The target is a sulfurtransferase from Saccharospirillaceae, or possibly one domain of it.

Target sequence: MSLTTDHQGFLLDAQHWTDDWAGATAGALGLPWQELDQQLVAALRQFYFTFDLSPPMRPLVKHIKTEFGPDIGNSIWLMHRYGESPARALALLAGLPKPKNCL

Starting binder sequence: NKSEKDKELEEIKKMSPAEQIPYLVFLSMKDIKRLIAKNNGKSLKEALKNLIKAQAKKIKKLEKKGDEKVIKRAKKQYKLLLSTYKAVNN

In silico complex, binder last:
Amino acid sequence: MSLTTDHQGFLLDAQHWTDDWAGATAGALGLPWQELDQQLVAALRQFYFTFDLSPPMRPLVKHIKTEFGPDIGNSIWLMHRYGESPARALALLAGLPKPKNCL
Amino acid sequence: NKSEKDKELEEIKKMSPAEQIPYLVFLSMKDIKRLIAKNNGKSLKEALKNLIKAQAKKIKKLEKKGDEKVIKRAKKQYKLLLSTYKAVNN
Repeated sequence: MSLTTDHQGFLLDAQHWTDDWAGATAGALGLPWQELDQQLVAALRQFYFTFDLSPPMRPLVKHIKTEFGPDIGNSIWLMHRYGESPARALALLAGLPKPKNCL
Repeated sequence: NKSEKDKELEEIKKMSPAEQIPYLVFLSMKDIKRLIAKNNGKSLKEALKNLIKAQAKKIKKLEKKGDEKVIKRAKKQYKLLLSTYKAVNN
């Protein structure tokens, strides 16, 4: 369960990520971890391995909208569920690098 | 709103080609053409070409495993990369 993270909690090697680690991490951070959250994390991980970076907020929202529809693929829903920075929160759970820039 | 779009494109222009690609796949052809400067367009075309080749290889490997949801997502991403590549080349 214990994988190596940086001082901000981001997993150092995305390829070591597991569902169990993600669930424990969600519990530690007080973040939701239902089936929908697991599906979102899986989609973000696939985004990362396609584009070689963690999605910043705007590409994140558009990617989620494309995959899951506009009801959850919008900033309001994502911020309500994950806090002020859904891109940061989801990258933490997905074991991906910290998203760049303030977009 | 044109002013908001202009600000978005200026922010994207400051990014490296690799960082720009996730934004480009969701932009219209008009917006992509406004974003592309002559110097940035060449390195961007090469970055997209490399991602497209890698994605095709990943899809072949995924089809051997049979996870249909993952394969469908990979193919959708591949189509987005191709569409973006065509827009950058026109």

All structures here, and all judgments of whether a change helps, harms or preserves binding, come from computation rather than measurement.

## Variant 1: Lys76Tyr

Lys76, in the binder's fifth helix, only grazes the target's Thr66 and Glu67. The predicted binding outcome for Lys76Tyr, compared with the starting design as baseline, is a large loss.

The variant cannot be placed on the target with confidence. A flexible, positive side chain may suit the neighborhood of the acidic Glu67 better than a rigid ring does, though such light contact hardly explains the size of the loss.

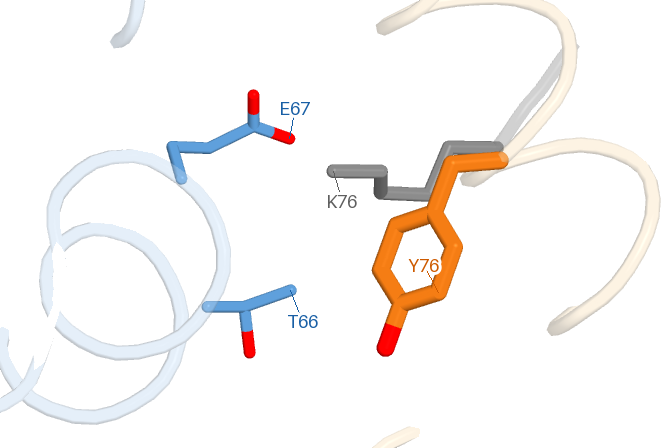
Lys76Tyr beside target Thr66 and Glu67, with the old side chain in gray, the new one in orange and target residues in blue. The close-ups each come from a single predicted structure, whose polar contacts are dashed; some don't hold up in repeat predictions, and the text doesn't count them.

## Variant 2: Met15Lys and Leu81Lys

The binder's Met15 lies in a loop with no consistent target contact, while Leu81, in helix 5, rests against the target's Phe51. With Met15Lys and Leu81Lys, the binder likely ranks far below the baseline.

No reliable binding arrangement emerges. Putting a charge against an aromatic ring that leucine used to cover is plausibly costly, but the two changes cannot be judged separately.

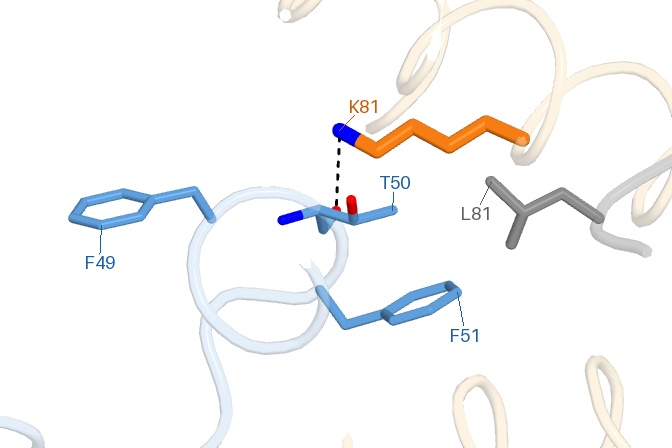
Leu81Lys with target Phe49, Thr50 and Phe51.

## Variant 3: Val70Asn and Leu81Val

Both positions are in helix 5. The backbone of Val70 hydrogen-bonds to the target's Gln46, and Leu81 lies against the target's Phe51. Given Val70Asn and Leu81Val, the model would expect diminished binding.

Asn70 makes no lasting contact, and the shorter Val81 only brushes target Thr50. The binder's Arg73 also loses its hold on Gln46, although Met15 now reaches target Asn101. Helix 5 seems to be loosened at two points, and either change could be responsible.

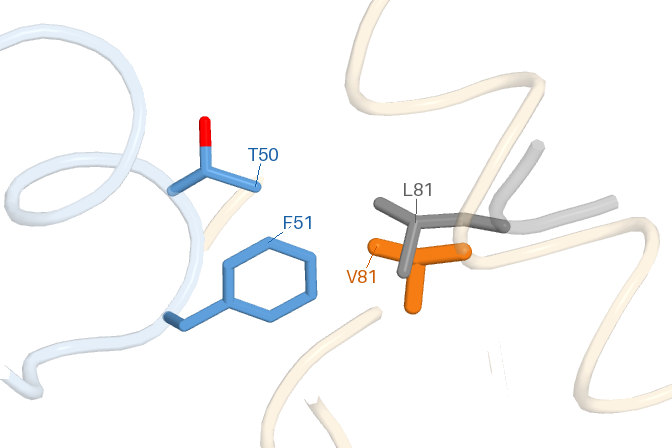
Leu81Val with target Thr50 and Phe51.

## Variant 4: Ala18Lys

Ala18, in the binder's second helix, makes only glancing contact with Leu53 in a target loop. Ala18Lys is predicted to improve binding greatly.

Lys18 lies along the neighboring target residue, Asp52, and forms a salt bridge with it. Binder Met15 also settles against target Asn101 and Leu103. The likely advantage is that lysine has the length and charge to engage an acidic group beyond alanine's reach. This variant becomes the baseline.

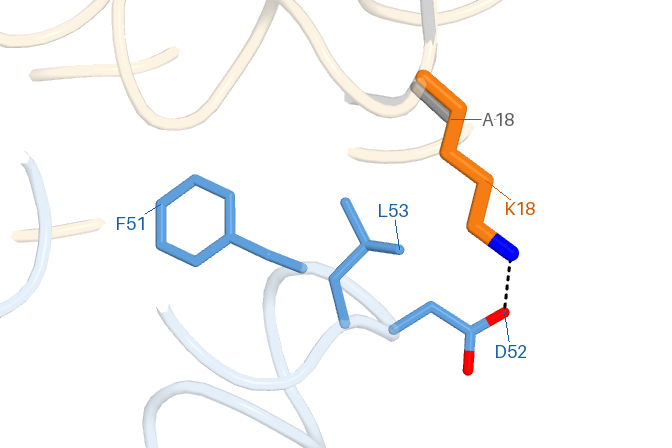
Ala18Lys with target Phe51, Asp52 and Leu53.

## Variant 5: Glu19Lys and Gln77Lys

Glu19, in helix 2, touches the target's Leu53 and forms a salt bridge with its Lys100. Gln77, in helix 5, sits against target Thr50 and hydrogen-bonds to it. The variant with Glu19Lys and Gln77Lys is expected to lose much of its affinity.

The modelled complex is too uncertain to show new contacts. One change turns an attractive charge pair into a potentially repulsive one, and the other replaces a neutral hydrogen-bonding amide with a charge. Either or both could matter.

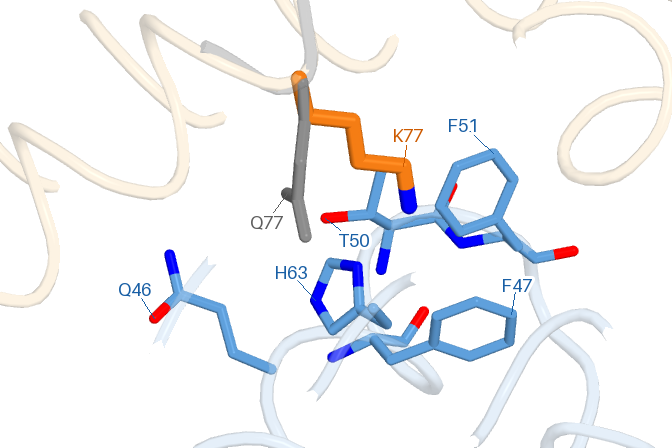
Gln77Lys, with the variant laid onto the earlier design's pose, near target Gln46, Phe47, Thr50, Phe51 and His63.

## Variant 6: Ala47Leu

The binder's Ala47, in helix 4, has no regular contact with the target. Against the baseline, the computed outcome for Ala47Leu is a large loss of binding.

Leu47 does not engage the target either, yet the binder shifts position. Its Phe26 gains contact with target Phe47 and Phe51, and Lys18 hydrogen-bonds to the backbone of target Asp52. Meanwhile, binder Pro22 leaves target Pro59, and Met15 leaves Asn101 and Leu103. The bulkier side chain may disturb how the binder's own helices fit together, altering the interface from a distance.

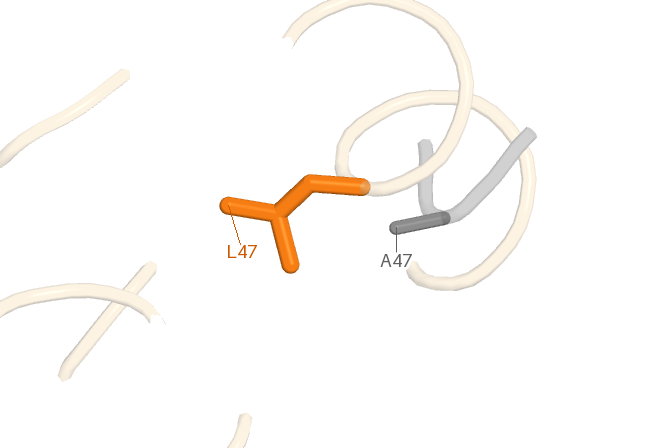
Ala47Leu, with the old binder laid onto the new pose and no target residue close enough to be drawn.

## Variant 7: Tyr23Arg

Tyr23, in helix 2, lies against the target's Pro56, Pro59 and Leu103. With Tyr23Arg, the binder is predicted to rank well below the baseline.

The model finds no convincing way to dock it. Aromatic rings fit well against prolines, and arginine probably covers this nonpolar patch poorly. It would also bring a positive charge near target Arg58.

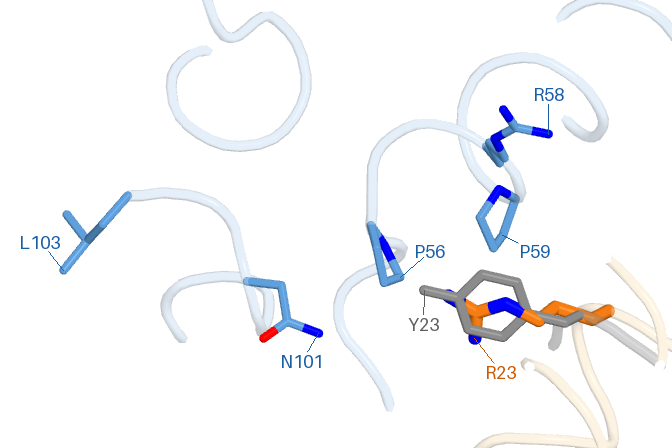
Tyr23Arg with target Pro56, Arg58, Pro59, Asn101 and Leu103.

## Variant 8: Pro22Asn

Pro22, also in helix 2, nestles among the target's Phe47, Phe51, Leu53 and Pro59. Given Pro22Asn, the model would expect sharply diminished binding.

The binder's placement becomes uncertain. This hydrophobic pocket likely suits a compact nonpolar ring, whereas asparagine's amide would give up water with few hydrogen-bond partners to replace it.

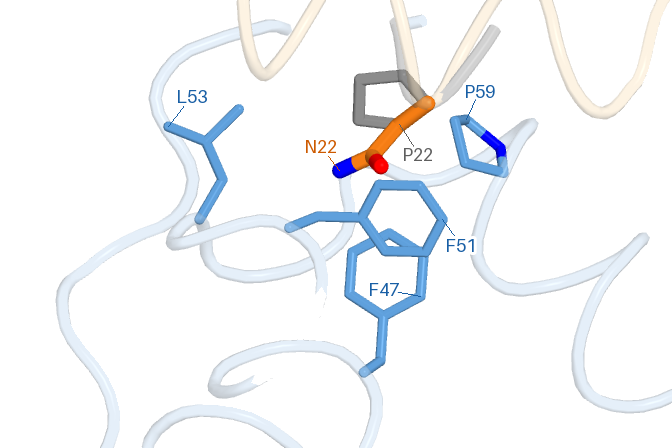
Pro22Asn, with the variant laid onto the earlier design's pose, among target Phe47, Phe51, Leu53 and Pro59.

## Variant 9: Phe26Glu and Leu81Lys

Phe26, in helix 2, rests against the target's Lys62. In the current baseline, Leu81 only skims target Thr50 and Phe51. Together, Phe26Glu and Leu81Lys severely weaken predicted binding.

No dependable complex results. Glutamate might seem a natural partner for Lys62, but losing the broad ring may outweigh any attraction. Leu81Lys has now appeared in two poorly ranked pairs, which makes it suspect without isolating its effect.

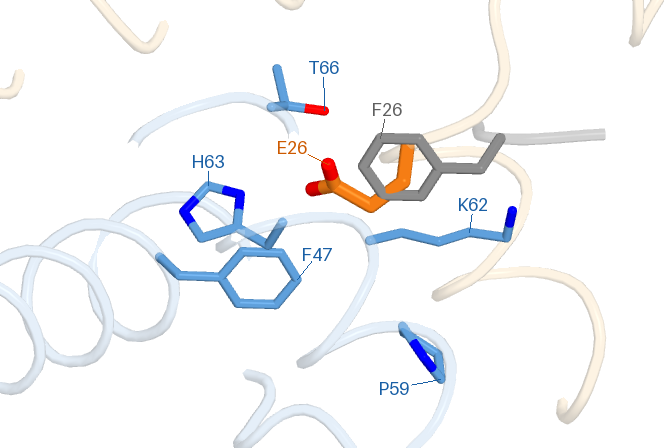
Phe26Glu with target Phe47, Pro59, Lys62, His63 and Thr66.

## Variant 10: Gln77Arg

This time Gln77, the binder residue that touches and hydrogen-bonds to target Thr50, is changed alone. The Gln77Arg variant is expected to lose a great deal of affinity.

It has no trustworthy position on the target. Arginine can donate hydrogen bonds, but it is probably too long, or too costly to bury, where the neutral glutamine fits. That reading also agrees with the earlier variant carrying lysine here.

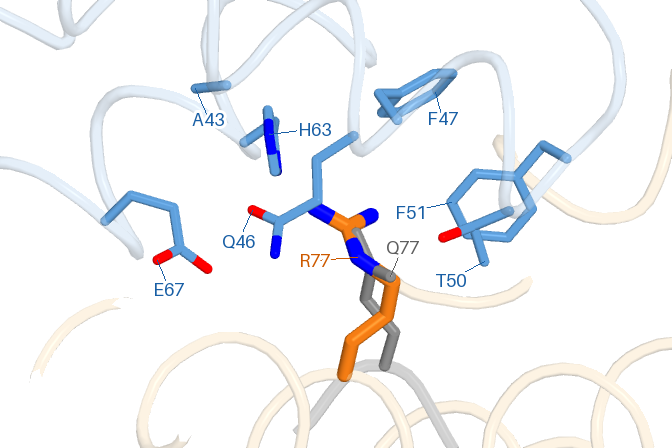
Gln77Arg with target Ala43, Gln46, Phe47, Thr50, Phe51, His63 and Glu67.

## Variant 11: Ile21Ala

Ile21, in helix 2, presses against the target's Phe51. Relative to the baseline, the predicted result of Ile21Ala is a large loss of binding.

The model no longer settles on a bound arrangement. Alanine adds neither charge nor bulk, so the likely cause is missing hydrophobic surface against Phe51.

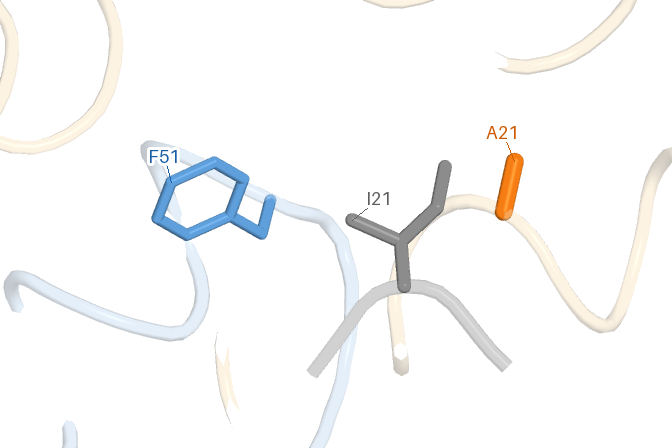
Ile21Ala with target Phe51.

## Variant 12: Arg73Leu

Arg73, in helix 5, lies across the target's Ala43, Gln46 and Glu67, with a hydrogen bond to Gln46 and a salt bridge to Glu67. With Arg73Leu, the binder likely ranks far beneath the baseline.

Leu73 touches only Gln46. The backbone hydrogen bond from binder Val70 to Gln46 also disappears, as does the contact between binder Lys76 and target Thr66. Arginine's reach and charged tip appear to hold this stretch of helix against the target.

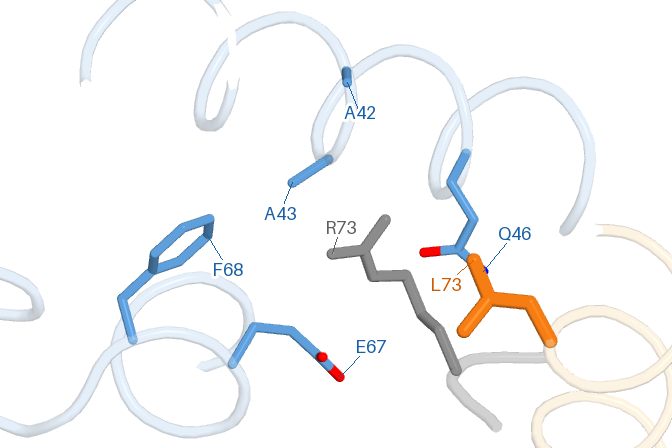
Arg73Leu with target Ala42, Ala43, Gln46, Glu67 and Phe68.

## Variant 13: Phe26Tyr

Here the binder's Phe26, which leans on target Lys62, gains a hydroxyl group. Given Phe26Tyr, the model would expect improved binding.

Tyr26 keeps the Lys62 contact and also touches and hydrogen-bonds to target His63. The gain comes even though binder Met15 loses Asn101 and Leu103, and Glu19 loses Leu53. Unlike glutamate, tyrosine retains the ring while adding a polar tip, which probably suits this partly polar surface. This variant is the new baseline.

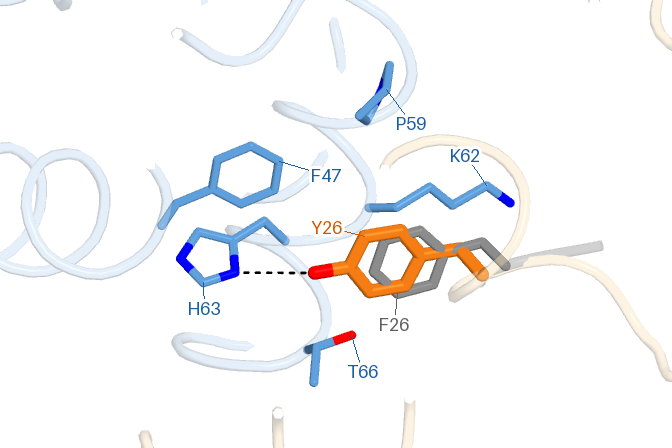
Phe26Tyr with target Phe47, Pro59, Lys62, His63 and Thr66.

## Variant 14: Arg73His

The binder's Arg73 still spans target Ala43, Gln46 and Glu67, making its hydrogen bond and salt bridge. Arg73His is predicted to weaken binding greatly.

His73 touches and hydrogen-bonds to both Gln46 and Glu67, and binder Lys76 adds a hydrogen bond to the backbone of target Thr66. However, the salt bridge and the Ala43 contact are gone, just as with leucine. Hydrogen bonds apparently cannot make up for arginine's length and positive charge.

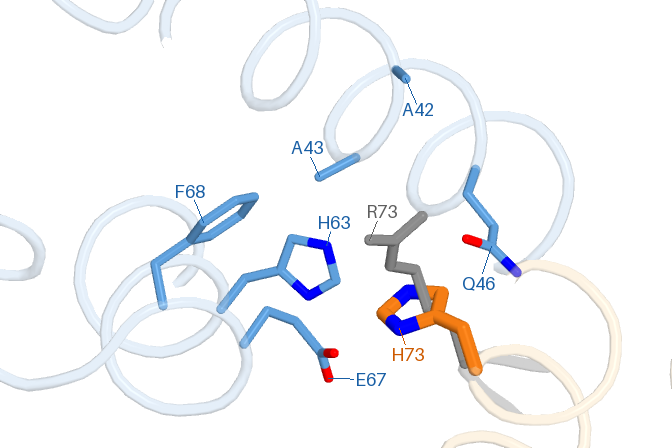
Arg73His with target Ala42, Ala43, Gln46, His63, Glu67 and Phe68.

## Variant 15: Glu8Arg

Glu8, in the binder's first helix, touches the target's Arg58 and forms a salt bridge with it. The Glu8Arg variant is expected to keep roughly the affinity of the baseline, and it is not carried forward.

Arg8 still touches Arg58, now placing like charges close together. Binder Met15, Tyr23 and Tyr26 gain contacts with target Asn101, Leu103 and Pro59, respectively, while Tyr23 leaves Arg58 and Glu19 no longer rests on Lys100. The original salt bridge may contribute little, as is common for solvent-exposed pairs, or the rearrangement may offset its loss.

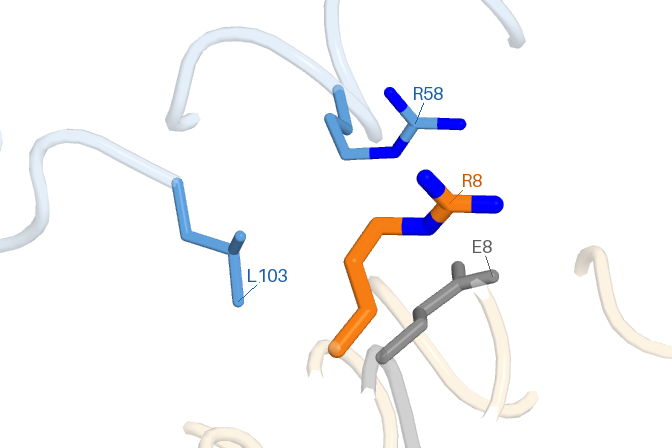
Glu8Arg with target Arg58 and Leu103.

## Variant 16: Met29Gln and Asn89Asp

Neither Met29, in the binder's third helix, nor Asn89, near the end of helix 5, is in sustained contact with the target. Compared with the baseline, the predicted binding outcome for Met29Gln with Asn89Asp is a gain.

The new residues also stay off the target. Binder Met15, Tyr23 and Tyr26 gain the same contacts as in the Glu8Arg variant, and Glu19 loses its salt bridge and contact with target Lys100. Since similar shifts brought no benefit there, the contacts do not explain this result, and neither change can be credited alone. Both are kept.

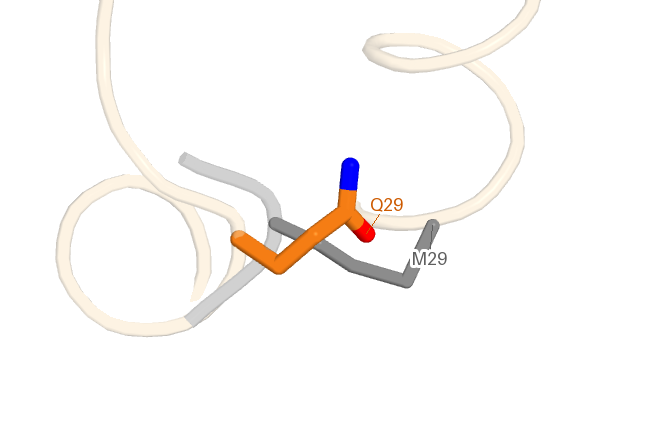
Met29Gln, with no target residue close enough to be drawn.

## The resulting design

The best design carries Ala18Lys, Phe26Tyr, Met29Gln and Asn89Asp. It is predicted to bind far better than the starting design, with a confidently modelled interface.

Final binder sequence: NKSEKDKELEEIKKMSPKEQIPYLVYLSQKDIKRLIAKNNGKSLKEALKNLIKAQAKKIKKLEKKGDEKVIKRAKKQYKLLLSTYKAVDN

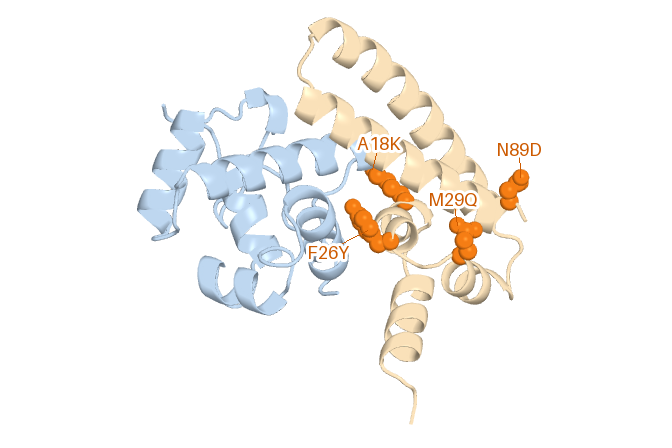
The whole final complex, with the target in pale blue, the binder in pale orange and the side chains that differ from the start as orange spheres.

## What this target wants

On binder helix 2, the predictions favor hydrophobic cover for the target's Phe47, Phe51, Leu53 and prolines. This means a substantial nonpolar side chain at 21, the compact proline at 22 and an aromatic ring at 23, with Val25 also meeting Phe51. They favor lysine at 18, beside target Asp52, and tyrosine at 26, against Lys62 and His63. Both residues keep these contacts in the final model, although their salt bridge and hydrogen bond do not persist there.

On helix 5, the predictions favor polar side chains of the proper length and charge: Arg73 for target Gln46 and Glu67, Lys76 near Thr66 and Glu67, and the neutral Gln77 for Thr50. Keeping Val70 and Leu81 also seems prudent, though neither was changed alone.

The predictions disfavor shrinking Ile21, putting polar or charged groups on the hydrophobic patch, placing a long positive side chain at 77, and adding bulk at binder position 47, away from the interface. The charge at binder position 8 appears to matter much less.